# Mutational analysis of a minibinder against an SMP domain-containing protein

The target is an SMP domain-containing protein from Pentapetalae.

Target sequence: MSQEQPQRPQANQFPEATENHASDPGLVLDKNAITIGEALETSALTRAGDKPLDQSDAAAIQAAEMRATGKNQTEPGGLGAMAQSAATRNTRTMPLQKTTLADVVSGAREKLGADKAVTREDAERVIGAELRNKDDMKTTPGGVAGSMAAAATLNQKTKSG

Starting binder sequence: SRELLRMMREVFARARGMSEEEIEEAMEDIIEKLVALGMSRSSAILKLVVFIEEEGLSQELLEKAEKIREDHIAEVNQ

In silico complex, binder last:
């Protein structure tokens, strides 16, 4: 529980952090756009979601949270911290007692401190985070990166002319 | 839920024998069930797309699901 800088509220961030939104101007006011929270919740309903949460899942969720909040670190007690804690505990937990990906990302919309439409850049950051923790260098079908990528593609198709 | 995933697997196991119109109708039925469970329509279609990718189903099925979303958004914006 070591915190050098215990920051709870994301609302006190500099305007530049909120302006780190991807330059995808069609997604800001589009109520049909799929959000990061919605993409994370989609992984709760997949076969990948039923599997024990591992370090690659935690890294992906952490990246997604940072994209959603516009911050360069996870929130204490937030979704990313919960995912990291679960991944660590799972290494020493009996298989039937392990926390699943679904357990953590269910209700992600309410667990995130902020949310936004998924952009291509968001998905790429989450894919990279997942891959850095995978020996086979492949994202998990139905997992966090895959759900983010699908959401980004759907959001782009809505705005492609 | 596990029942929803089982239903989706059963529908798409039969997809090879279905016409394009039958597939589209089946996808709409799945979407309606997901919406009835509290998903937005966009989230339901995302779930369908992710399921298609997770099961390794055809690109044609994926494109059809994406088209359903595009058509709905165009219809709502009329």
């Amino acid at each position: 529980m070591s915190q050098e800088q215990p920051q709870r509220p994301q609302a006190n961030q500099f305007p530049e952090a909120t302006e780190n939104h991807a330059s995808d101007p069609g997604l800001v006011l589009d109520k049909n756009a799929i959000t990061i929270g919605e993409a994370l919740e989609t992984s709760a309903l997949t076969r990948a979601g039923d599997k024990p949460l591992d370090q690659s899942d935690a890294a992906a969720i952490q990246a997604a949270e940072m994209r959603a909040t516009g911050k360069n670190q996870t929130e204490p007690g937030g979704l990313g911290a919960m995912a990291q804690s679960a991944a660590t505990r799972n290494t020493r937990t009996m298989p039937l007692q392990k926390t699943t990906l679904a357990d953590v990302v269910s209700g992600a919309r309410e667990k995130l401190g902020a949310d936004k439409a998924v952009t291509r850049e968001d998905a790429e950051r989450v894919i990279g985070a997942e891959l850095r923790n995978k020996d086979d260098m492949k994202t998990t079908p139905g997992g966090v990166a895959g759900s983010m990528a699908a959401a980004a593609t759907l959001n782009q198709k809505t705005k492609s002319g | 839920s596990r029942e929803l995933l089982r239903m989706m697997r059963e529908v798409f196991a039969r997809a090879r024998g279905m016409s394009e119109e039958e597939i589209e109708e089946a996808m709409e039925d799945i979407i309606e069930k997901l919406v009835a469970l509290g998903m937005s329509r966009s989230s339901a279609i995302l779930k369908l797309v992710v399921f298609i990718e997770e099961e390794g189903l055809s690109q044609e099925l994926l494109e059809k699901a994406e088209k359903i979303r595009e058509d709905h958004i165009a219809e709502v914006n009329q």

All structures here are computed, and every effect on binding is a prediction drawn from them rather than a measurement.

## 1. Glu54Asp

The starting design is the first template. Its Glu54, in helix 3, lies against target Thr46, Arg47, Pro141 and Gly142 and hydrogen-bonds to the backbone of Arg47 and Ala48. With aspartate there, the modelled interaction gets far weaker, and the template is unchanged. No reliable bound arrangement emerges. Since the charge is preserved, the shorter side chain probably cannot reach the target backbone.

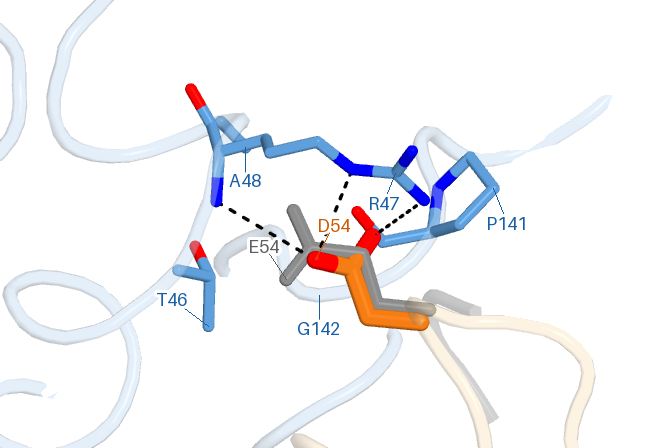
Glu54Asp, with the old side chain in gray, the new one in orange, and target Thr46, Arg47, Ala48, Pro141 and Gly142 in blue. Dashes in these pictures mark polar contacts in a single prediction; the discussion ignores those that don't recur across predictions.

## 2. Phe12Leu + Glu54Ser

Binder Phe12, in helix 1, has no consistent target contact, while Glu54 bonds to the target backbone. The variant is predicted to bind far more weakly and is set aside. It cannot be placed on the target with confidence. Serine lacks both the reach and the charge of glutamate, a likely cause, although this trial does not separate the mutations.

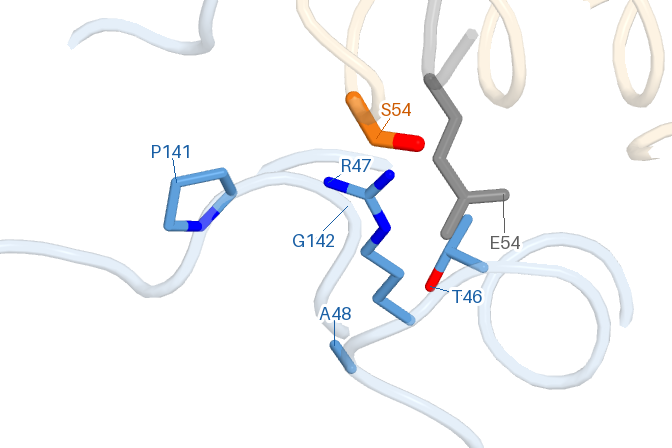
Glu54Ser beside target Thr46, Arg47, Ala48, Pro141 and Gly142.

## 3. Arg69Phe + Val76Arg

In binder helix 4, Arg69 touches target Leu154 and hydrogen-bonds to Thr158 and the backbone of Asn32 and Leu154; Val76 has no regular partner. The modelled interaction gets stronger, and this variant becomes the template.

Phe69 rests against target Ile34, Leu154 and Lys157. Arg76 reaches target Asn32, to which binder His72 now hydrogen-bonds. An aromatic ring may suit the nonpolar Ile34 and Leu154 better than a charged group does, but either mutation could supply the gain.

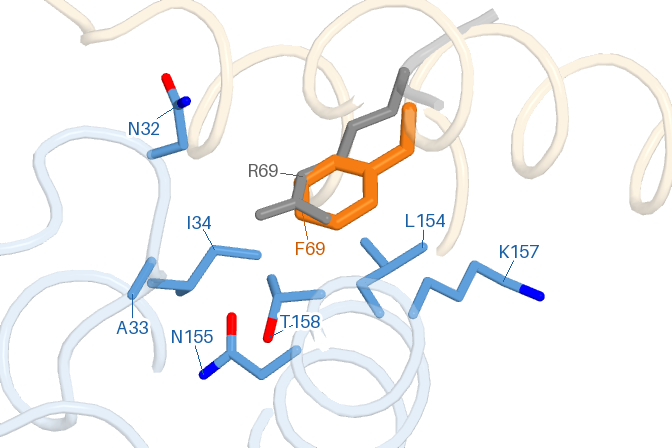
Arg69Phe among target residues including Asn32, Ile34, Leu154, Lys157 and Thr158.

## 4. Lys47Gln

Binder Lys47, in helix 3, contacts target Thr42 and Leu45 and hydrogen-bonds to the Leu45 backbone. The glutamine variant is predicted to bind more tightly and is carried forward. Gln47 keeps both neighbours but bonds to the backbone of target Thr42 instead. The benefit may come from that bond or from removing a positive charge from beside the hydrophobic Leu45.

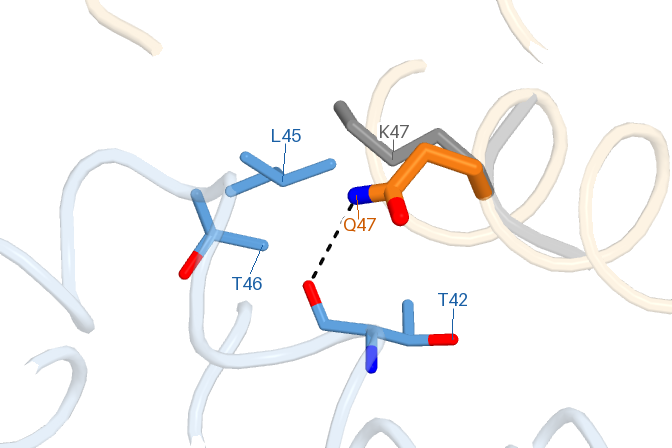
Lys47Gln with target Thr42, Leu45 and Thr46.

## 5. Arg9Gln + Glu54Trp + Glu66Ser

Binder Arg9, in helix 1, sits near the similarly charged target Arg47, whose backbone Glu54 engages. Glu66, in helix 4, touches target Leu154 and forms a salt bridge with Lys157. Together the mutations make the modelled interaction much weaker, so the template stands.

Trp54 leans on target Arg47 and Pro141 without the backbone bonds, Gln9 only grazes Arg47, and Ser66 touches Lys157 without a salt bridge. Losing the Glu54 bonds is the likeliest cause, given trial 1.

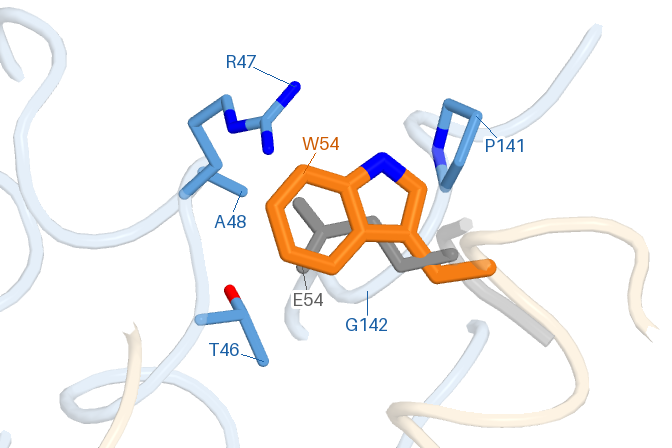
Glu54Trp beside target Thr46, Arg47, Ala48, Pro141 and Gly142.

## 6. Ser42Arg + Phe69Tyr + Ile73Glu

Binder Ser42, in helix 3, hydrogen-bonds to the backbone of target Asn32. In helix 4, Phe69 covers target Ile34, Leu154 and Thr158, and Ile73 meets Asn32 and Thr158. Predicted binding is about the same, and the template is kept.

Arg42 forms a salt bridge with target Glu38 and bonds to the backbone of Lys31 and Ala33. Tyr69 preserves the ring's contacts, but Glu73 loses target Asn32 and binder Leu46 loses target Ala39. Gains and losses may cancel.

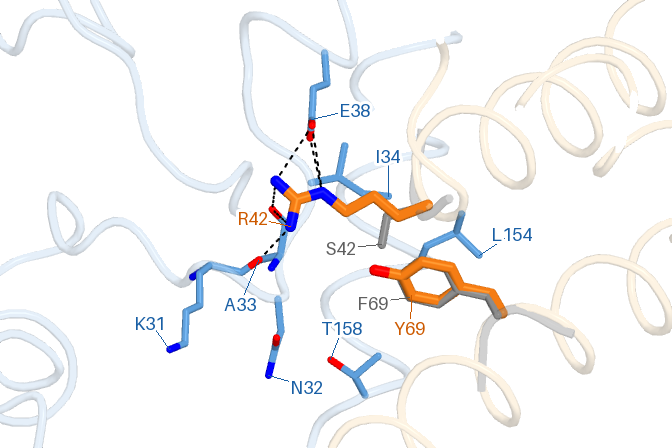
Phe69Tyr and Ser42Arg with target Lys31 through Ile34, Glu38, Leu154 and Thr158.

## 7. Gln47Arg + Glu66Asp + Glu70Asp

Binder Gln47 bonds to the backbone of target Thr42, while Glu66 and Glu70 in helix 4 pair with target Lys157. This combination is predicted to bind far more weakly and is dropped.

The new arginine bonds to the backbone of target Leu45, as lysine did, and both aspartates switch to target Lys159. Restoring a positive charge at binder position 47 may be costly, though the shortened acids could also contribute.

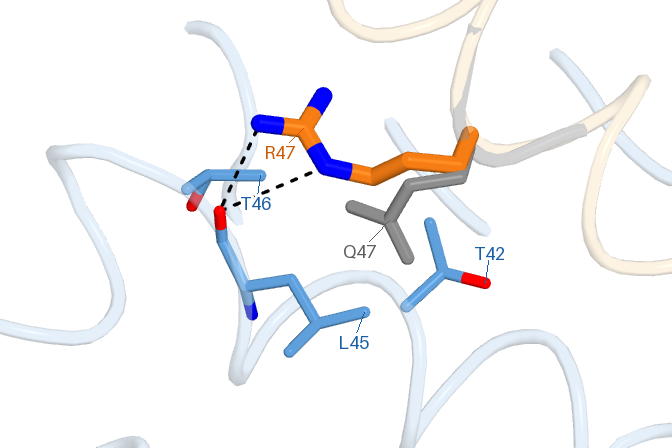
Gln47Arg with target Thr42, Leu45 and Thr46.

## 8. Glu54Trp + Phe69Gly + His72Gly

Binder Glu54 holds the backbone of target Arg47 and Ala48, Phe69 covers Ile34, Leu154 and Thr158, and His72 now only brushes Asn32. The modelled interaction becomes far weaker, and none of the mutations is retained. No dependable complex is obtained. Plausible causes include the lost Glu54 bonds, the missing Phe69 ring and glycine's tendency to destabilize helices.

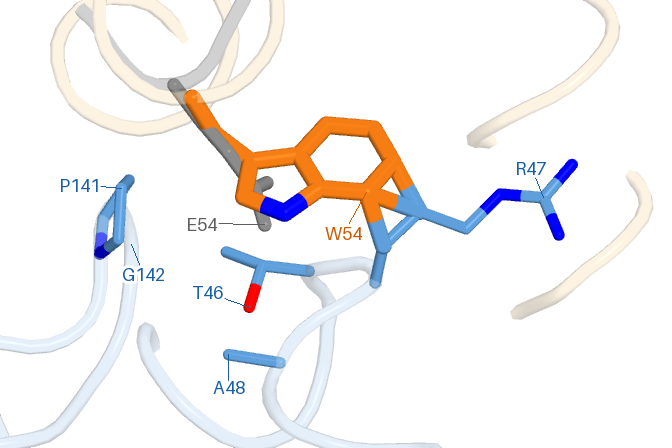
Glu54Trp shown with target Thr46, Arg47, Ala48, Pro141 and Gly142.

## 9. Glu70Arg

Binder Glu70 lies against target Lys157 in a salt bridge. Reversing its charge leaves predicted binding essentially unchanged, and the template keeps glutamate. Arg70 puts a positive charge near the lysine at no evident cost, which suggests that this ion pair contributes little.

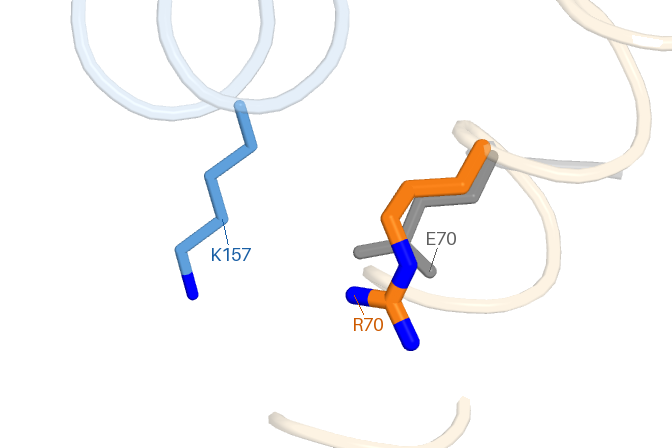
Glu70Arg next to target Lys157.

## 10. Leu5Arg + His72Tyr + Arg76Ala

Binder Leu5, in helix 1, touches target Leu45, Thr46 and Arg47. His72 skims target Asn32, and Arg76 hydrogen-bonds to it. The variant is predicted to bind more tightly and takes over as the template.

Arg5 bonds to the backbone of target Leu45 and Thr46 and forms a salt bridge with Asp50. Tyr72 gains a hydrogen bond to target Asn32 as position 76 gives one up. The Arg5 network is a plausible source of the gain, but this trial does not isolate it.

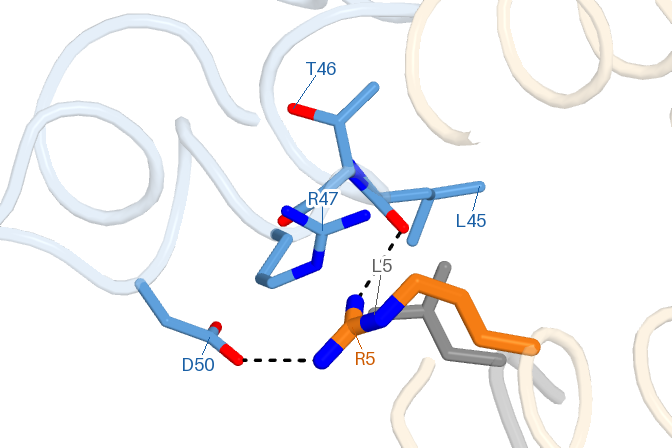
Leu5Arg with target Leu45, Thr46, Arg47 and Asp50.

## 11. Leu46Phe

Binder Leu46, in helix 3, occupies a largely nonpolar patch formed by target Ile34, Ala39, Thr42, Ala150, Ala151 and Leu154. With phenylalanine the modelled interaction gets weaker, so leucine stays.

Phe46 touches the same residues, but binder Ser42 and Tyr72 lose their hydrogen bonds to target Asn32, and Val50 parts from target Ser147. The larger ring probably pushes neighbouring parts of the interface out of place.

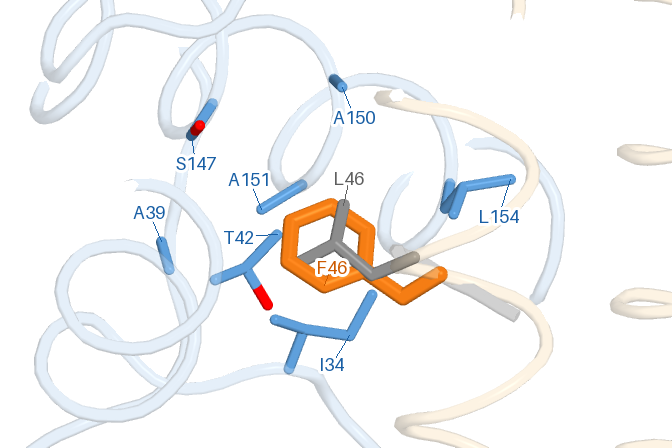
Leu46Phe among target Ile34, Ala39, Thr42, Ser147, Ala150, Ala151 and Leu154.

## 12. Phe12Leu + Tyr72His

Binder Phe12 has no lasting target contact, and Tyr72 lies against target Asn32 and hydrogen-bonds to it. The modelled interaction holds steady, and the template remains. His72 still bonds to Asn32, and Leu12 stays off the interface. This tolerance suggests that Glu54Ser drives the loss in trial 2.

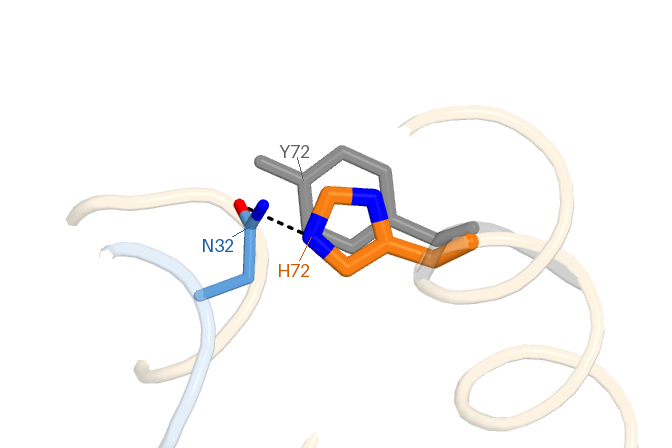
Tyr72His next to target Asn32.

## 13. Gln47Met + Glu66Ser

Binder Gln47 bonds to the backbone of target Thr42, and Glu66 pairs with target Lys157. No appreciable change in binding is predicted, and neither mutation is adopted.

Met47 lies against target Thr42 and Leu45 without the hydrogen bond, and Ser66 merely touches Lys157. Elsewhere, binder Arg2 pairs with target Asp50 and Met39 meets target Leu45. The lost polar contacts may be minor, or these additions may offset them.

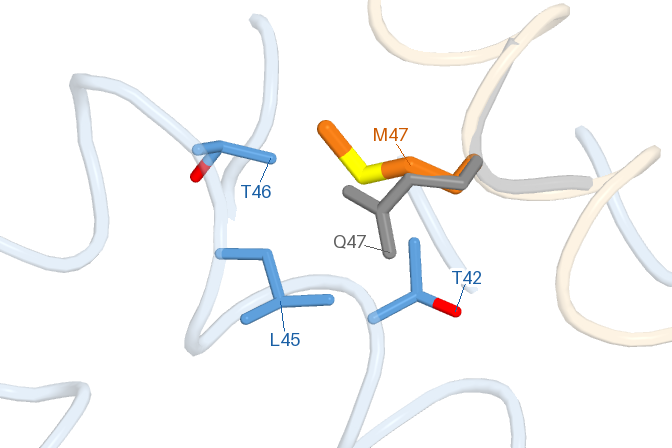
Gln47Met with target Thr42, Leu45 and Thr46.

## 14. Gln47Val

Besides its backbone bond, binder Gln47 rests on target Thr42 and Leu45. The valine variant is predicted to bind about as tightly as the template, which is retained. Val47 touches only Thr42, and binder Arg2 again pairs with target Asp50. The similar results for glutamine, methionine and valine suggest that the gain in trial 4 comes mainly from removing lysine's charge.

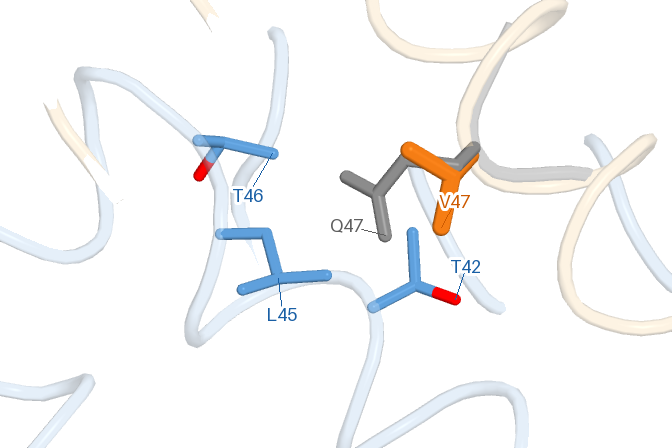
Gln47Val with target Thr42, Leu45 and Thr46.

## 15. Arg5His + Ser43Asn + Leu46Lys

Binder Arg5 engages target Asp50 and the nearby backbone. In helix 3, Ser43 hydrogen-bonds to target Glu38, and Leu46 fills the nonpolar patch. A far weaker modelled interaction results, leaving the template in place.

The variant has no trustworthy bound position from which to read contacts. Burying a charged lysine in the patch would probably be costly, and histidine lacks arginine's reach, but the individual effects are unresolved.

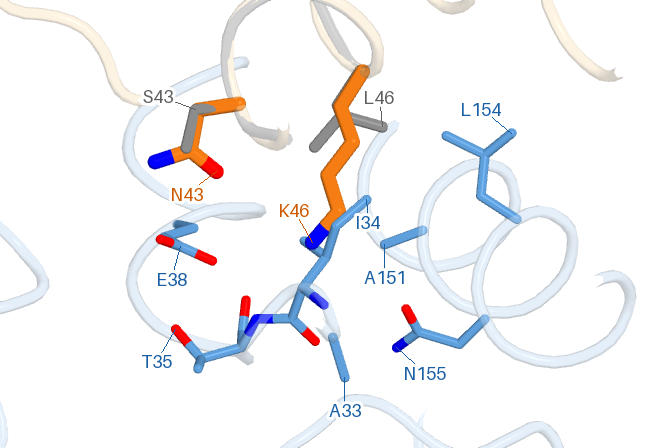
Leu46Lys and Ser43Asn, overlaid on the template's pose, with target residues including Ile34, Glu38, Ala151 and Leu154.

## 16. Tyr72Leu

Binder Tyr72 meets target Asn32 through both packing and a hydrogen bond. Predicted binding is comparable with leucine, and tyrosine stays in the template. Leu72 keeps the packing, but its side chain cannot hydrogen-bond, so that bond appears dispensable.

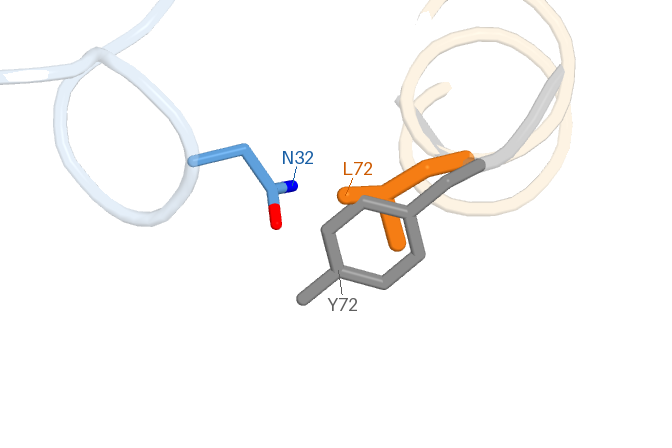
Tyr72Leu next to target Asn32.

## 17. Glu53Lys

Binder Glu53, in helix 3, makes only glancing contact with target Gly146 and Ala150. The modelled interaction is neither clearly stronger nor weaker, and the mutation is not kept. Lys53 settles against Ala150. These small, uncharged target residues probably have little preference for either charge.

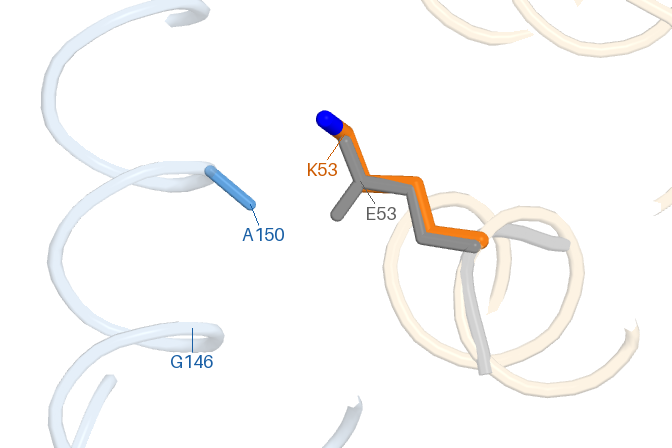
Glu53Lys with target Gly146 and Ala150.

## 18. Glu66Asn

Binder Glu66 touches target Leu154 and forms a salt bridge with Lys157. The variant is predicted to bind about equally well, so the template is unchanged. Asn66 retains both neighbours without the ion pair. As in trial 9, an individual salt bridge to target Lys157 seems to matter little.

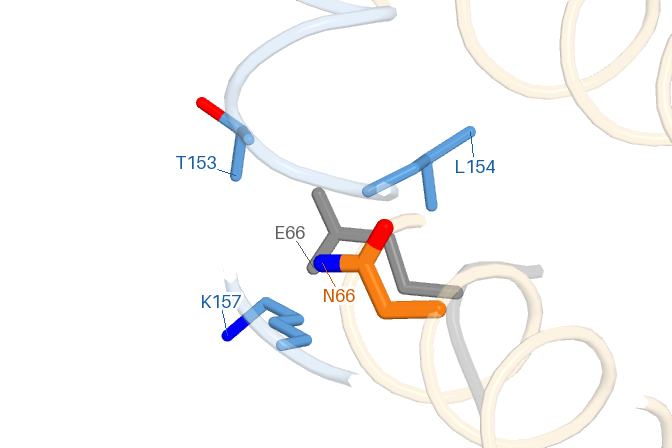
Glu66Asn with target Thr153, Leu154 and Lys157.

## 19. Arg5Lys

Binder Arg5 lies along target Thr46 and Arg47, pairs with Asp50 and hydrogen-bonds to the backbone of Leu45 and Thr46. The lysine variant is predicted to bind more weakly and is not adopted.

Lys5 keeps the salt bridge and touches target Leu45, but the backbone bonds disappear. Charge alone therefore seems insufficient: arginine's broad guanidinium group can likely serve several acceptors at once where lysine's amine does not.

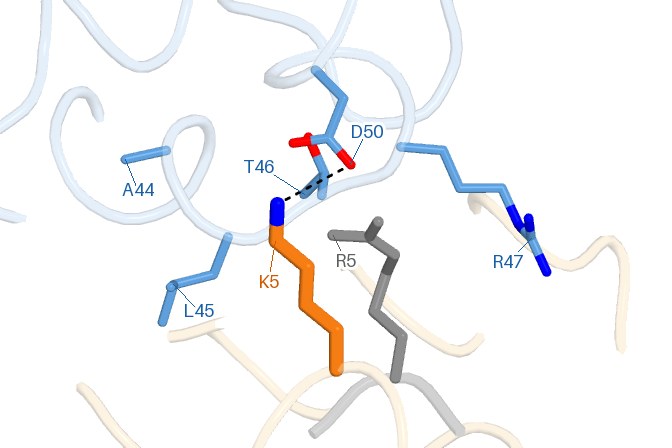
Arg5Lys with target Ala44, Leu45, Thr46, Arg47 and Asp50.

## Final design and target preferences

The best design is the template from trial 10. It differs from the start by Leu5Arg + Lys47Gln + Arg69Phe + His72Tyr + Val76Ala and is predicted to bind far more tightly, with a confidently modelled interface.

Final binder sequence: SRELRRMMREVFARARGMSEEEIEEAMEDIIEKLVALGMSRSSAILQLVVFIEEEGLSQELLEKAEKIFEDYIAEANQ

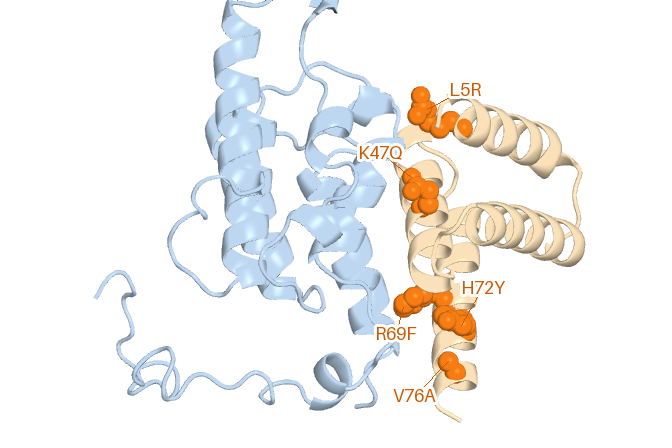
The final complex, with the target in pale blue, the binder in pale orange and side chains that differ from the start as orange spheres.

The predictions favor a binder that covers the target's nonpolar patch and hydrogen-bonds to its backbone from Leu45 to Ala48. Binder position 54 prefers glutamate, apparently for its reach to that backbone, and position 5 prefers arginine, which engages both the backbone and target Asp50. Leucine suits position 46, against target Ile34, Ala150 and Leu154. Position 47 does best uncharged. An aromatic ring at 69 fits against target Ile34 and Leu154, although its benefit is not tested alone.

Binder positions 12, 53, 66, 70 and 72 each tolerate some substitution, and single salt bridges to target Lys157 appear optional. The predictions argue against shortening or replacing Glu54, enlarging Leu46 and exchanging Arg5 for lysine. Less directly, they also disfavor a positive charge at binder position 46 or 47 and glycines in helix 4.